# A nanobody against the strands of a clan AA aspartic protease

A proline set among strand residues marks this site on the clan AA aspartic protease from Thermoproteota. Hydrophobic side chains lie to one side of it, and a glutamate, a histidine and several arginines supply a polar border.

The target sequence is: MGHVYAPVKLYHGEKSLEVKALVDTGATTLVLPRSVAEELGLRVLGKMDVELADGTVKKVDYSIVEVELSGRRAPVLVAIVERGEVCVGVEALERLGLAVDPATGSIYSTRRFVTRL

The starting nanobody (VHH) is: QVQLVESGGGLVQPGGSLRLSCAASRSISNIVYIGWYRQAPGKERESVASHFFGGRTFYADSVKGRFTISRDNAKNTVYLQMNSLKPEDTAVYYCTTVDGETLEFSWGQGTQVTVSS

Backbone model:
């Protein structure tokens, strides 16, 4: 399966940042390297468990950031890791009313308006 | 499973005030994030106000100085005080919260605010 990237805009207060995020259906939330989180001035709110691809669980810092993708904007939970690229996972996409086409990896709308329930 | 119910919307004249309430089905003392969003007809949902527990409160430029977010933990209720209302504030207003233990977003069904002569 090829890698799919999407441009996302991240907001925290008056700060914003546009990044190229890896669309990762194996991830549940938005994942940011610490350097990006610090650039946005995110406040660490606590620790969360993340499950790695090999099934192991580790604790990482988390925060909340507003994300905009495909004209949709919503707050999402973000896991902060030390290094790597920005990843947007399934739960983050669902909060925007978006999904990934498993055949193409393309992002498409699942609702007319963005409301996460 | 936290349920959120917004109330306090209605029809108001320009320059008027409304206080929106967001009642939670269980304790909000562990909430790490509170957000108010609005969606006008034909537009995408936008952030109005957000509060990070132990941290800062942010307001959209269009509402700064007019709107105030607050909460009452004893009543499990989040508030948005809206003063000096303008026709452009007309929208459905939604509240959202994140519980620091479950790390899950809860969203309300929305309450209509109409500012019209």
């Amino acid at each position: 399966m090829g890698h799919v990237y999407a441009p996302v805009k991240l907001y925290h207060g008056e700060k914003s940042l546009e990044v190229k995020a890896l669309v990762d259906t194996g991830a549940t939330t938005l994942v940011l390297p610490r350097s990006v989180a610090e650039e946005l001035g995110l406040r660490v709110l606590g620790k969360m468990d993340v499950e790695l691809a090999d099934g192991t669980v580790k604790k990482v810092d988390y925060s909340i950031v507003e994300v905009e993708l495909s004209g949709r904007r919503a707050p999402v939970l973000v896991a902060i890791v030390e290094r790597g690229e920005v990843c947007v996972g399934v739960e983050a996409l669902e909060r925007l009313g978006l999904a990934v086409d498993p055949a193409t990896g393309s992002i498409y709308s699942t609702r007319r308006f963005v409301t996460r329930l | 499973q936290v349920q959120l119910v917004e109330s306090g919307g209605g029809l108001v004249q320009p320059g008027g005030s409304l206080r929106l309430s967001c009642a939670a089905s269980r304790s909000i003392s562990n909430i790490v994030y509170i957000g108010w969003y609005r969606q006008a007809p034909g537009k995408e949902r936008e952030s109005v106000a957000s509060h990070f527990f132990g941290g800062r409160t942010f307001y959209a430029d269009s509402v700064k100085g007019r709107f105030t977010i607050s909460r009452d933990n004893a009543k499990n209720t989040v508030y948005l005080q809206m003063n000096s209302l303008k026709p452009e504030d007309t929208a459905v207003y939604y509240c959202t919260t994140v519980d620091g233990e479950t790390l899950e977003f809860s969203w309300g069904q929305g309450t209509q605010v109409t500012v019209s002569s």

Every structure here is predicted, and every binding outcome is inferred from those models without measurement. Numbering runs sequentially along each chain and follows no antibody scheme.

At the start, the binder's Y33, Y37, F105 and W107 gather around that proline, target P75. In CDR3, L103 and F105 cover a patch that includes target M48, Y62 and L77, while F52 and F58 of CDR2 rest against target H12. Each variant is built from the best design so far and compared with it.

## The CDR2 loop and its neighbors

The first variant combines F58T in CDR2 with G100W in CDR3, and it is expected to reduce affinity sharply. F58 had been lying against target H12 and G13, while G100 only grazed Y62. The model now fails to place the binder reliably, so the lost ring cannot be told apart from the added bulk.

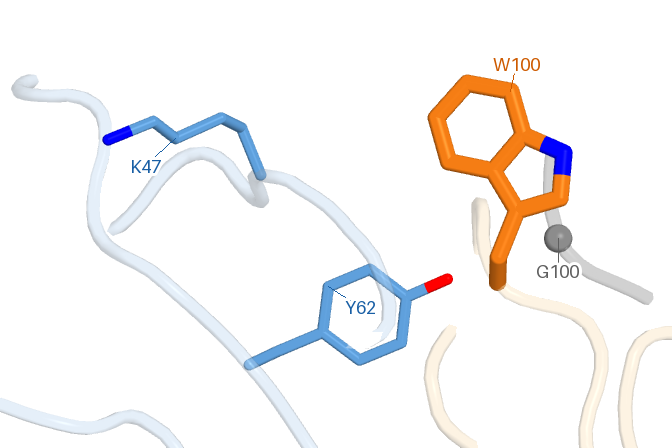
G100W is overlaid on the earlier pose near target K47 and Y62, with the old side chain gray, the new one orange and target residues blue. Throughout, dashed lines are the polar contacts of just the one model drawn; the text follows the consensus of the predictions, so the two can differ.

With G54Y and F58V, both in CDR2, the predicted effect is negative. The binder docks differently: position 54 leaves the edge of target R43 to hydrogen-bond with the L77 backbone, and position 58 moves from target H12 and G13 to M48 and Y62. The new contacts apparently do not make up for the original arrangement.

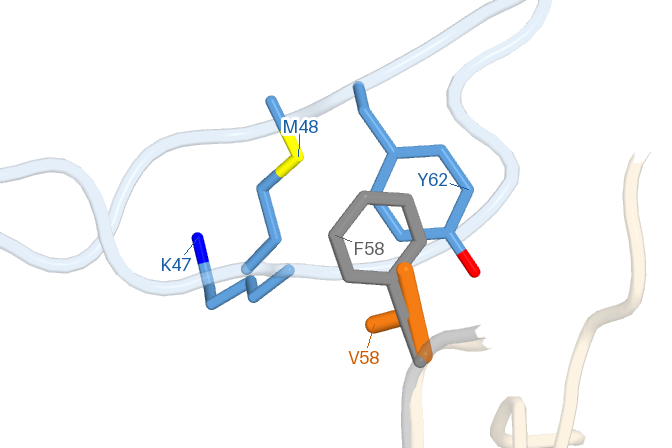
F58V is shown with target K47, M48 and Y62, the old binder laid onto the new pose.

Pairing F53V in CDR2 with E104R in CDR3 is computed to be favorable, and both are carried forward. The contacts do not explain why. F53 only brushed target R43 and L45, and V53, E104 and R104 all lack a lasting partner. Elsewhere, binder Q39 reaches target V114, while binder Y37 loses its hydrogen bond to target E66.

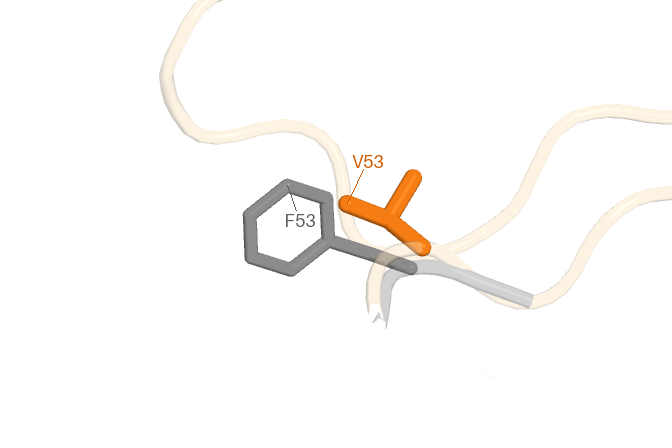
F53V is shown with the old binder laid onto the new pose and no target residue near enough to draw.

F52W and G55E, close together in CDR2, are expected to enhance affinity. Like the phenylalanine, W52 lies against target H12 and E66, but it adds a hydrogen bond to the I64 backbone, which an indole NH can donate and a phenyl ring cannot. Where G55 hardly reached target H12, E55 hydrogen-bonds to it and forms a salt bridge with R43. Binder Y37 also regains its bond to target E66. Either replacement could account for the gain, and both join the best design so far.

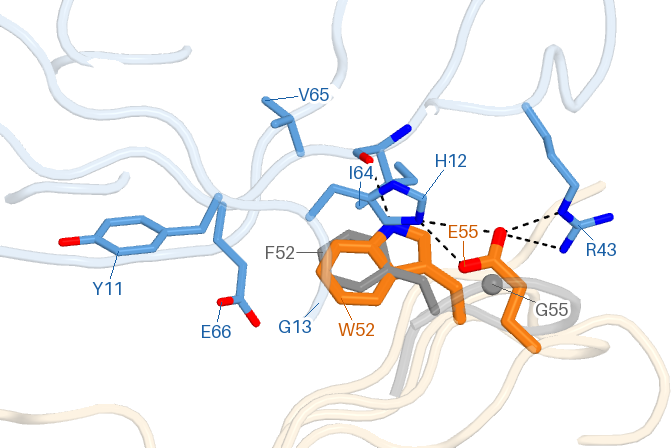
F52W and G55E are shown among target residues including H12, R43, I64 and E66.

Making F58Y in CDR2 and T96S in CDR3 leaves predicted binding about the same. Tyrosine covers target G13 and E14 as phenylalanine does, suggesting that either ring serves, while the smaller S96 draws back from target P75. Neither replacement is kept.

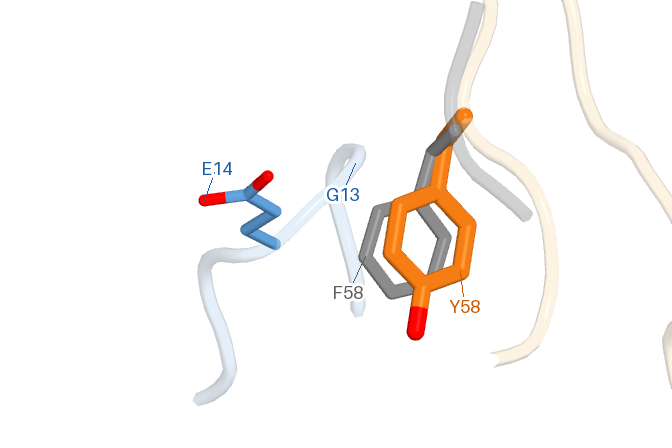
F58Y is shown beside target G13 and E14.

A variant with G54L in CDR2 and L103S in CDR3 is much less likely to bind, by the model. Position 54 only skims target R43 with either residue. L103, however, spanned target M48, Y62 and L77, and serine reaches Y62 alone, so uncovering that hydrophobic patch is the likelier cause.

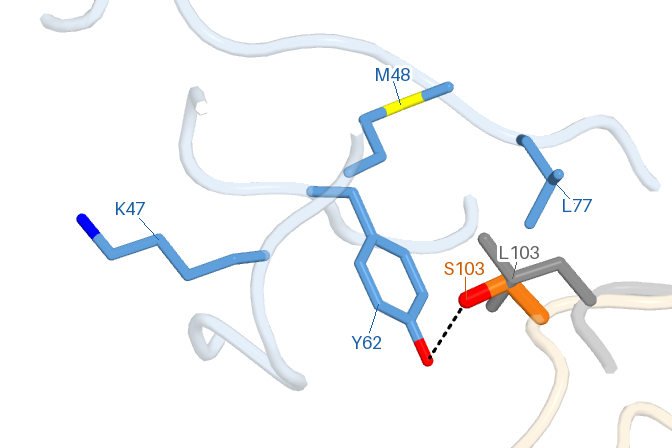
L103S is shown with target K47, M48, Y62 and L77.

S50D and F58K, at opposite ends of CDR2, are predicted to diminish binding greatly. S50 had a hydrogen bond to target E66, and F58 covered G13 and E14. No dependable pose emerges for the variant. An aspartate facing target E66 could be repelled, though the missing ring at 58 may matter too.

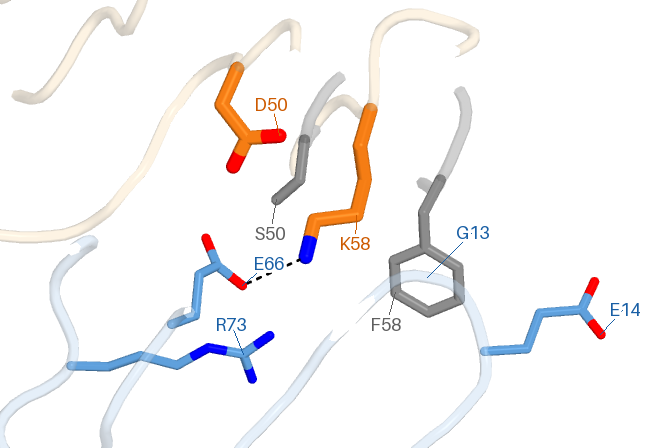
F58K and S50D are shown with target G13, E14, E66 and R73.

For V53N with E55K in CDR2, the predicted effect is strongly negative. In the best design so far, V53 hydrogen-bonds through its backbone to target R43, whereas N53 makes only glancing contact. K55 gives up the glutamate's hold on target H12 and R43. Lysine plausibly suits an arginine neighbor poorly, but both replacements loosen this edge.

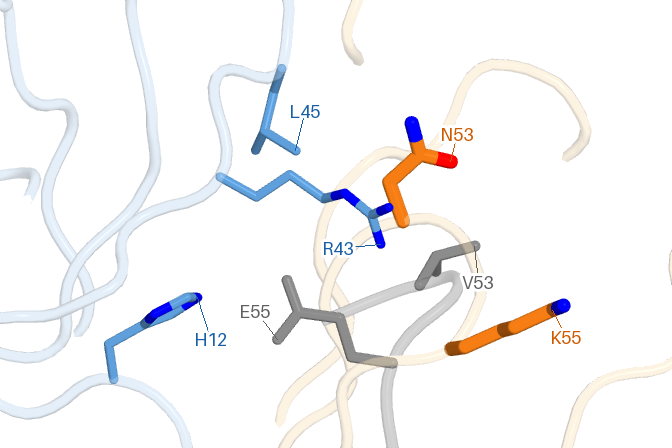
E55K and V53N are shown with target H12, R43 and L45.

## The side chains over the target's strands

W52F in CDR2 together with F105Q in CDR3 is computed to be unfavorable. F52 still touches target H12 but loses the hydrogen bond to the I64 backbone. F105 lay across target P75, V76, L77 and R95; glutamine hydrogen-bonds to R95 and the P75 backbone but leaves V76 and L77. Those polar contacts seem insufficient to offset the combined losses.

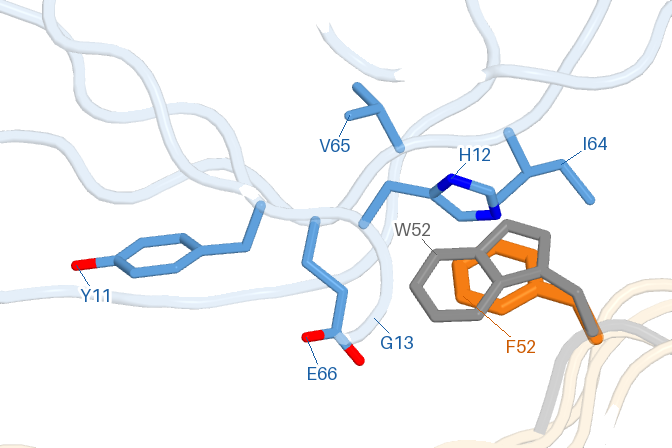
W52F is shown with target residues including H12, I64 and E66.

Combining V32I in CDR1 with W52R is expected to reduce affinity. Position 32 shifts from target L45 to Y62 and I64. R52 retains target H12 and the bond to the I64 backbone, but it no longer lies against E66, despite their opposite charges. Binder E44 also loses its salt bridge to target R72. Keeping the backbone bond is evidently not enough here.

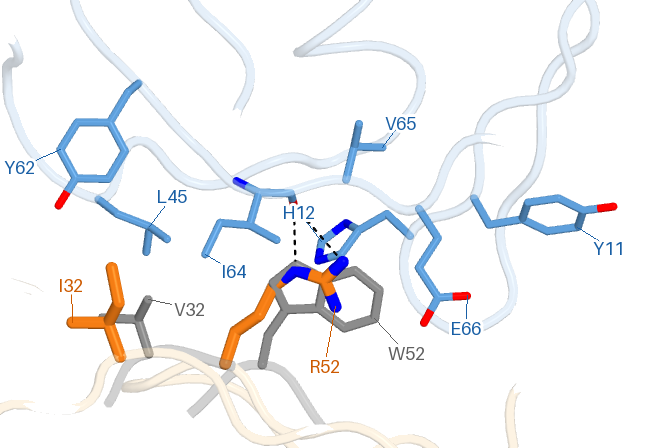
W52R and V32I are shown with target residues including H12, L45, Y62 and I64.

The adjacent replacements W52Y and V53G make the nanobody less likely to bind, by the model. Y52 rests on target H12 and I64 without the tryptophan's hydrogen bond, G53 lets go of target R43, and binder Y33 loses target E66. Glycine may make the loop too flexible to hold these contacts.

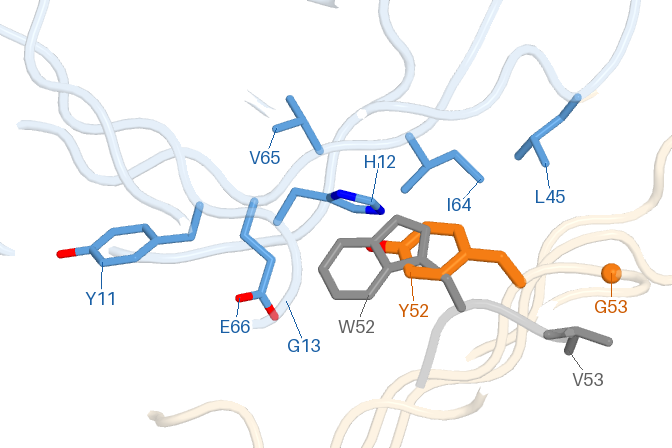
W52Y and V53G are shown with target residues including H12, L45, I64 and E66.

Y33L in CDR1 and L103Q in CDR3 are computed to be highly unfavorable. Y33 had covered target I64, E66 and P75 while hydrogen-bonding to E66, which a leucine side chain cannot do. Glutamine puts an amide where L103 met target M48, Y62 and L77. The variant's placement is uncertain, and either change could be responsible.

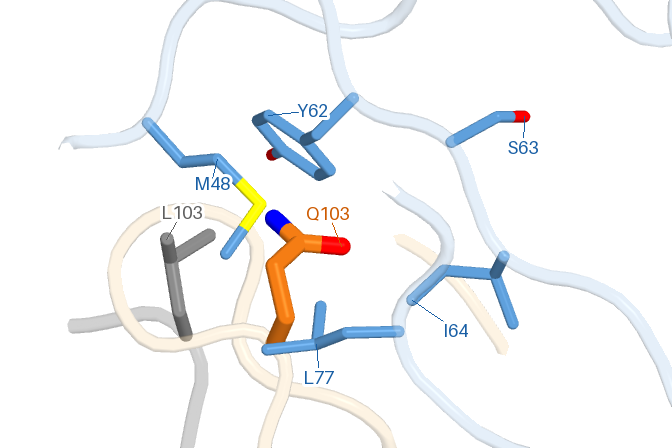
L103Q is overlaid on the earlier pose near target residues including M48, Y62 and L77.

Within CDR3, V98M plus F105R is predicted to diminish binding severely. V98 sat on target I64 and F105 on the stretch from P75 to L77, and the model now finds no convincing docking. Arginine would bring charge onto a nonpolar surface beside target R95, while methionine might crowd I64.

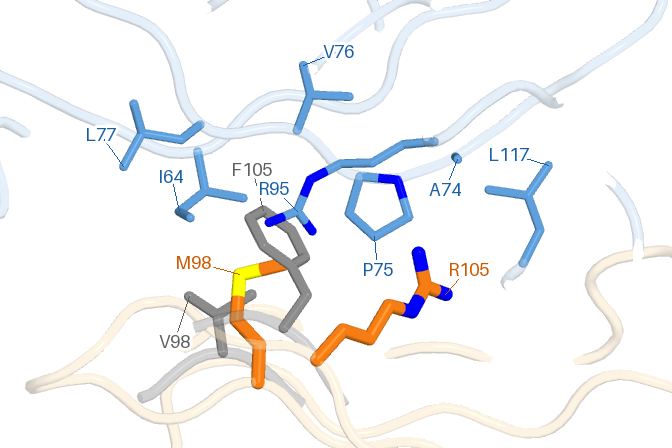
F105R and V98M are shown with target residues including I64, P75, L77 and R95.

When W52Y is paired with L103P, the predicted effect is neutral, and the best design so far stands. This time Y52 does hydrogen-bond to the target I64 backbone, so tyrosine can apparently stand in for tryptophan in some settings. Proline loses target M48 but keeps Y62 and L77, suggesting that a compact nonpolar residue can serve at 103. Binder Y33 again loses target E66, so that loss need not be costly.

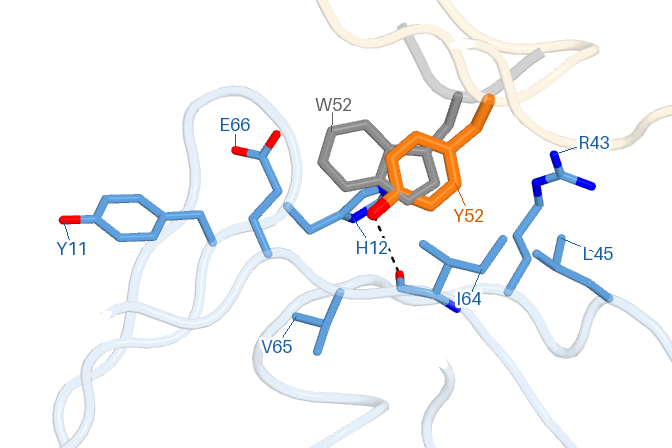
W52Y is shown with target residues including H12, R43, I64 and E66.

V98S with F105R is expected to reduce affinity substantially. The valine on target I64 and the ring over P75, V76 and L77 are both gone, and no trustworthy pose remains. Similar results with two quite different residues at 98 point toward the shared arginine, although neither variant retains V98 to settle the matter.

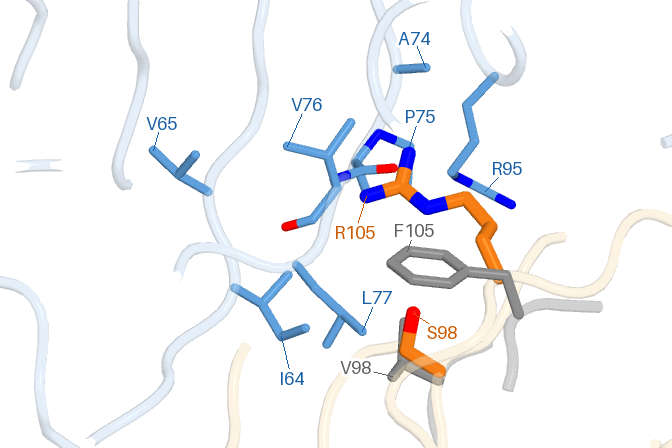
F105R and V98S are overlaid on the earlier pose near target residues including I64, P75, L77 and R95.

In CDR2, W52N and E55Q have a negative predicted effect. N52 keeps the bond to the target I64 backbone but trades H12 and E66 for L45. Q55 hydrogen-bonds to target H12 and the backbones of G41 and R43, without the glutamate's salt bridge. Hydrogen bonds seem a poor exchange for the lost aromatic surface and charge.

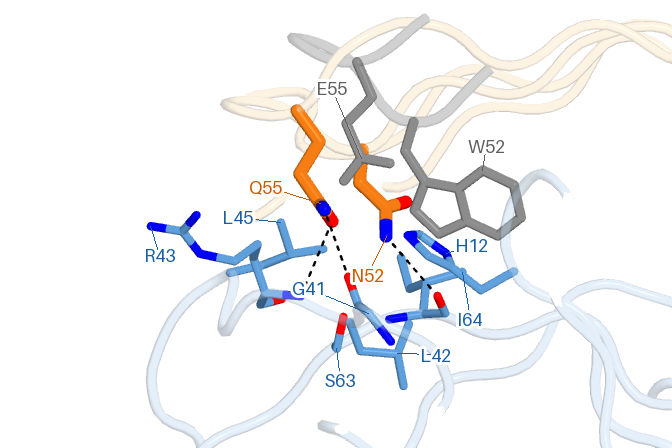
W52N and E55Q are shown with target residues including H12, G41, R43, L45 and I64.

## Around the target's E66 and R95

S50M in CDR2 and F105Y in CDR3 are computed to make little difference and are not retained. Methionine rests against target E66 where serine hydrogen-bonded to it. Y105 gives up target P75 but stays on V76, L77 and R95 and adds a bond to the L77 backbone, consistent with a preference for an aromatic ring here.

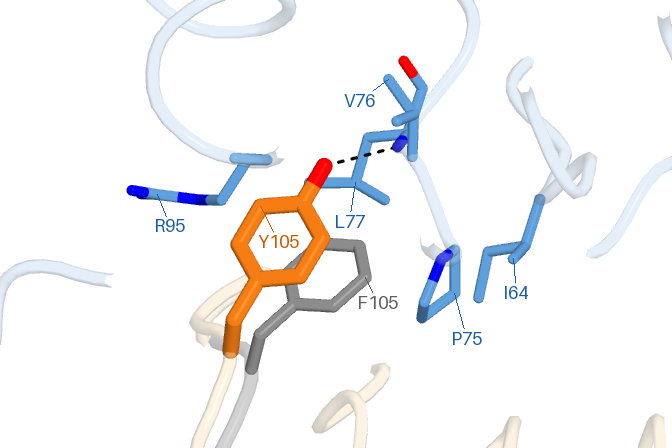
F105Y is shown with target I64, P75, V76, L77 and R95.

With Y33R in CDR1 and L103E in CDR3, the nanobody is far less likely to bind, by the model. It cannot be positioned with confidence. Arginine could in principle pair with target E66, but it removes the ring that covered I64 and P75. Glutamate would probably pay to shed its water against target M48, Y62 and L77, where leucine sat.

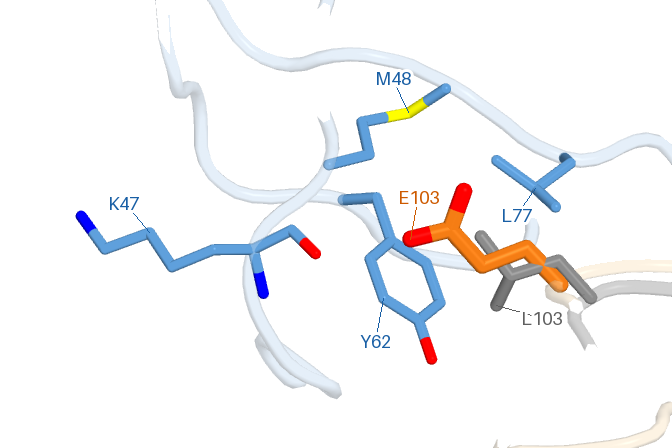
L103E is shown with target K47, M48, Y62 and L77.

T57S in CDR2 and T96D in CDR3 are predicted to boost binding, and both are kept. D96 preserves the threonine's contact with target P75 and adds a salt bridge to R95, while neither residue at 57 holds a steady contact. That bridge is an attractive explanation, but it is not isolated. Binder R56 and K64 also gain salt bridges to target E14, as binder E44 and E55 lose theirs to target R72 and R43 and binder S50 loses its bond to target E66.

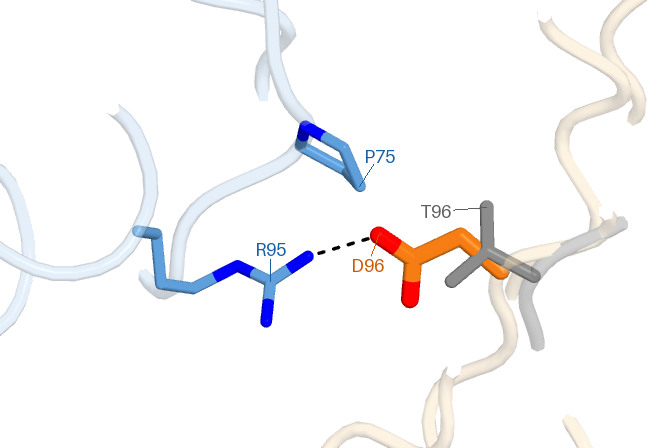
T96D is shown with target P75 and R95.

## The interface as a whole

The best design overall carries F52W, F53V, G55E, T57S, T96D and E104R. Its interface is modelled with confidence, and it is predicted to be far more likely to bind than the starting nanobody.

Its sequence is: QVQLVESGGGLVQPGGSLRLSCAASRSISNIVYIGWYRQAPGKERESVASHWVGERSFYADSVKGRFTISRDNAKNTVYLQMNSLKPEDTAVYYCDTVDGETLRFSWGQGTQVTVSS

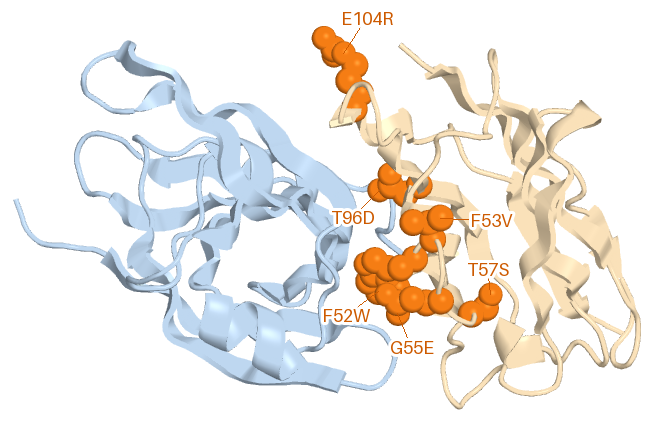
The whole final complex is shown with the target pale blue, the binder pale orange and side chains that differ from the start as orange spheres.

The predictions favor a binder that covers the target's strands with nonpolar and aromatic side chains, though paired replacements make each preference an inference. In the binder, Y33 and V98 lie over target I64. Position 105 does best as phenylalanine or tyrosine against target V76, L77 and R95, and position 103 as leucine, or possibly proline, against target Y62 and L77.

In CDR2, the models prefer an aromatic residue at 52 that both touches target H12 and hydrogen-bonds to the I64 backbone, along with a ring at 58 over target G13 and E14. Around this core they favor acidic side chains near basic or polar partners, with binder E55 beside target H12 and R43, and binder D96 beside target R95.

The predictions argue against polar or charged residues at binder position 103, and against giving up the rings at 33, 52, 58 or 105. They also disfavor the variants that bring like charges together: D50 near target E66, K55 near target R43, and R105 near target R95.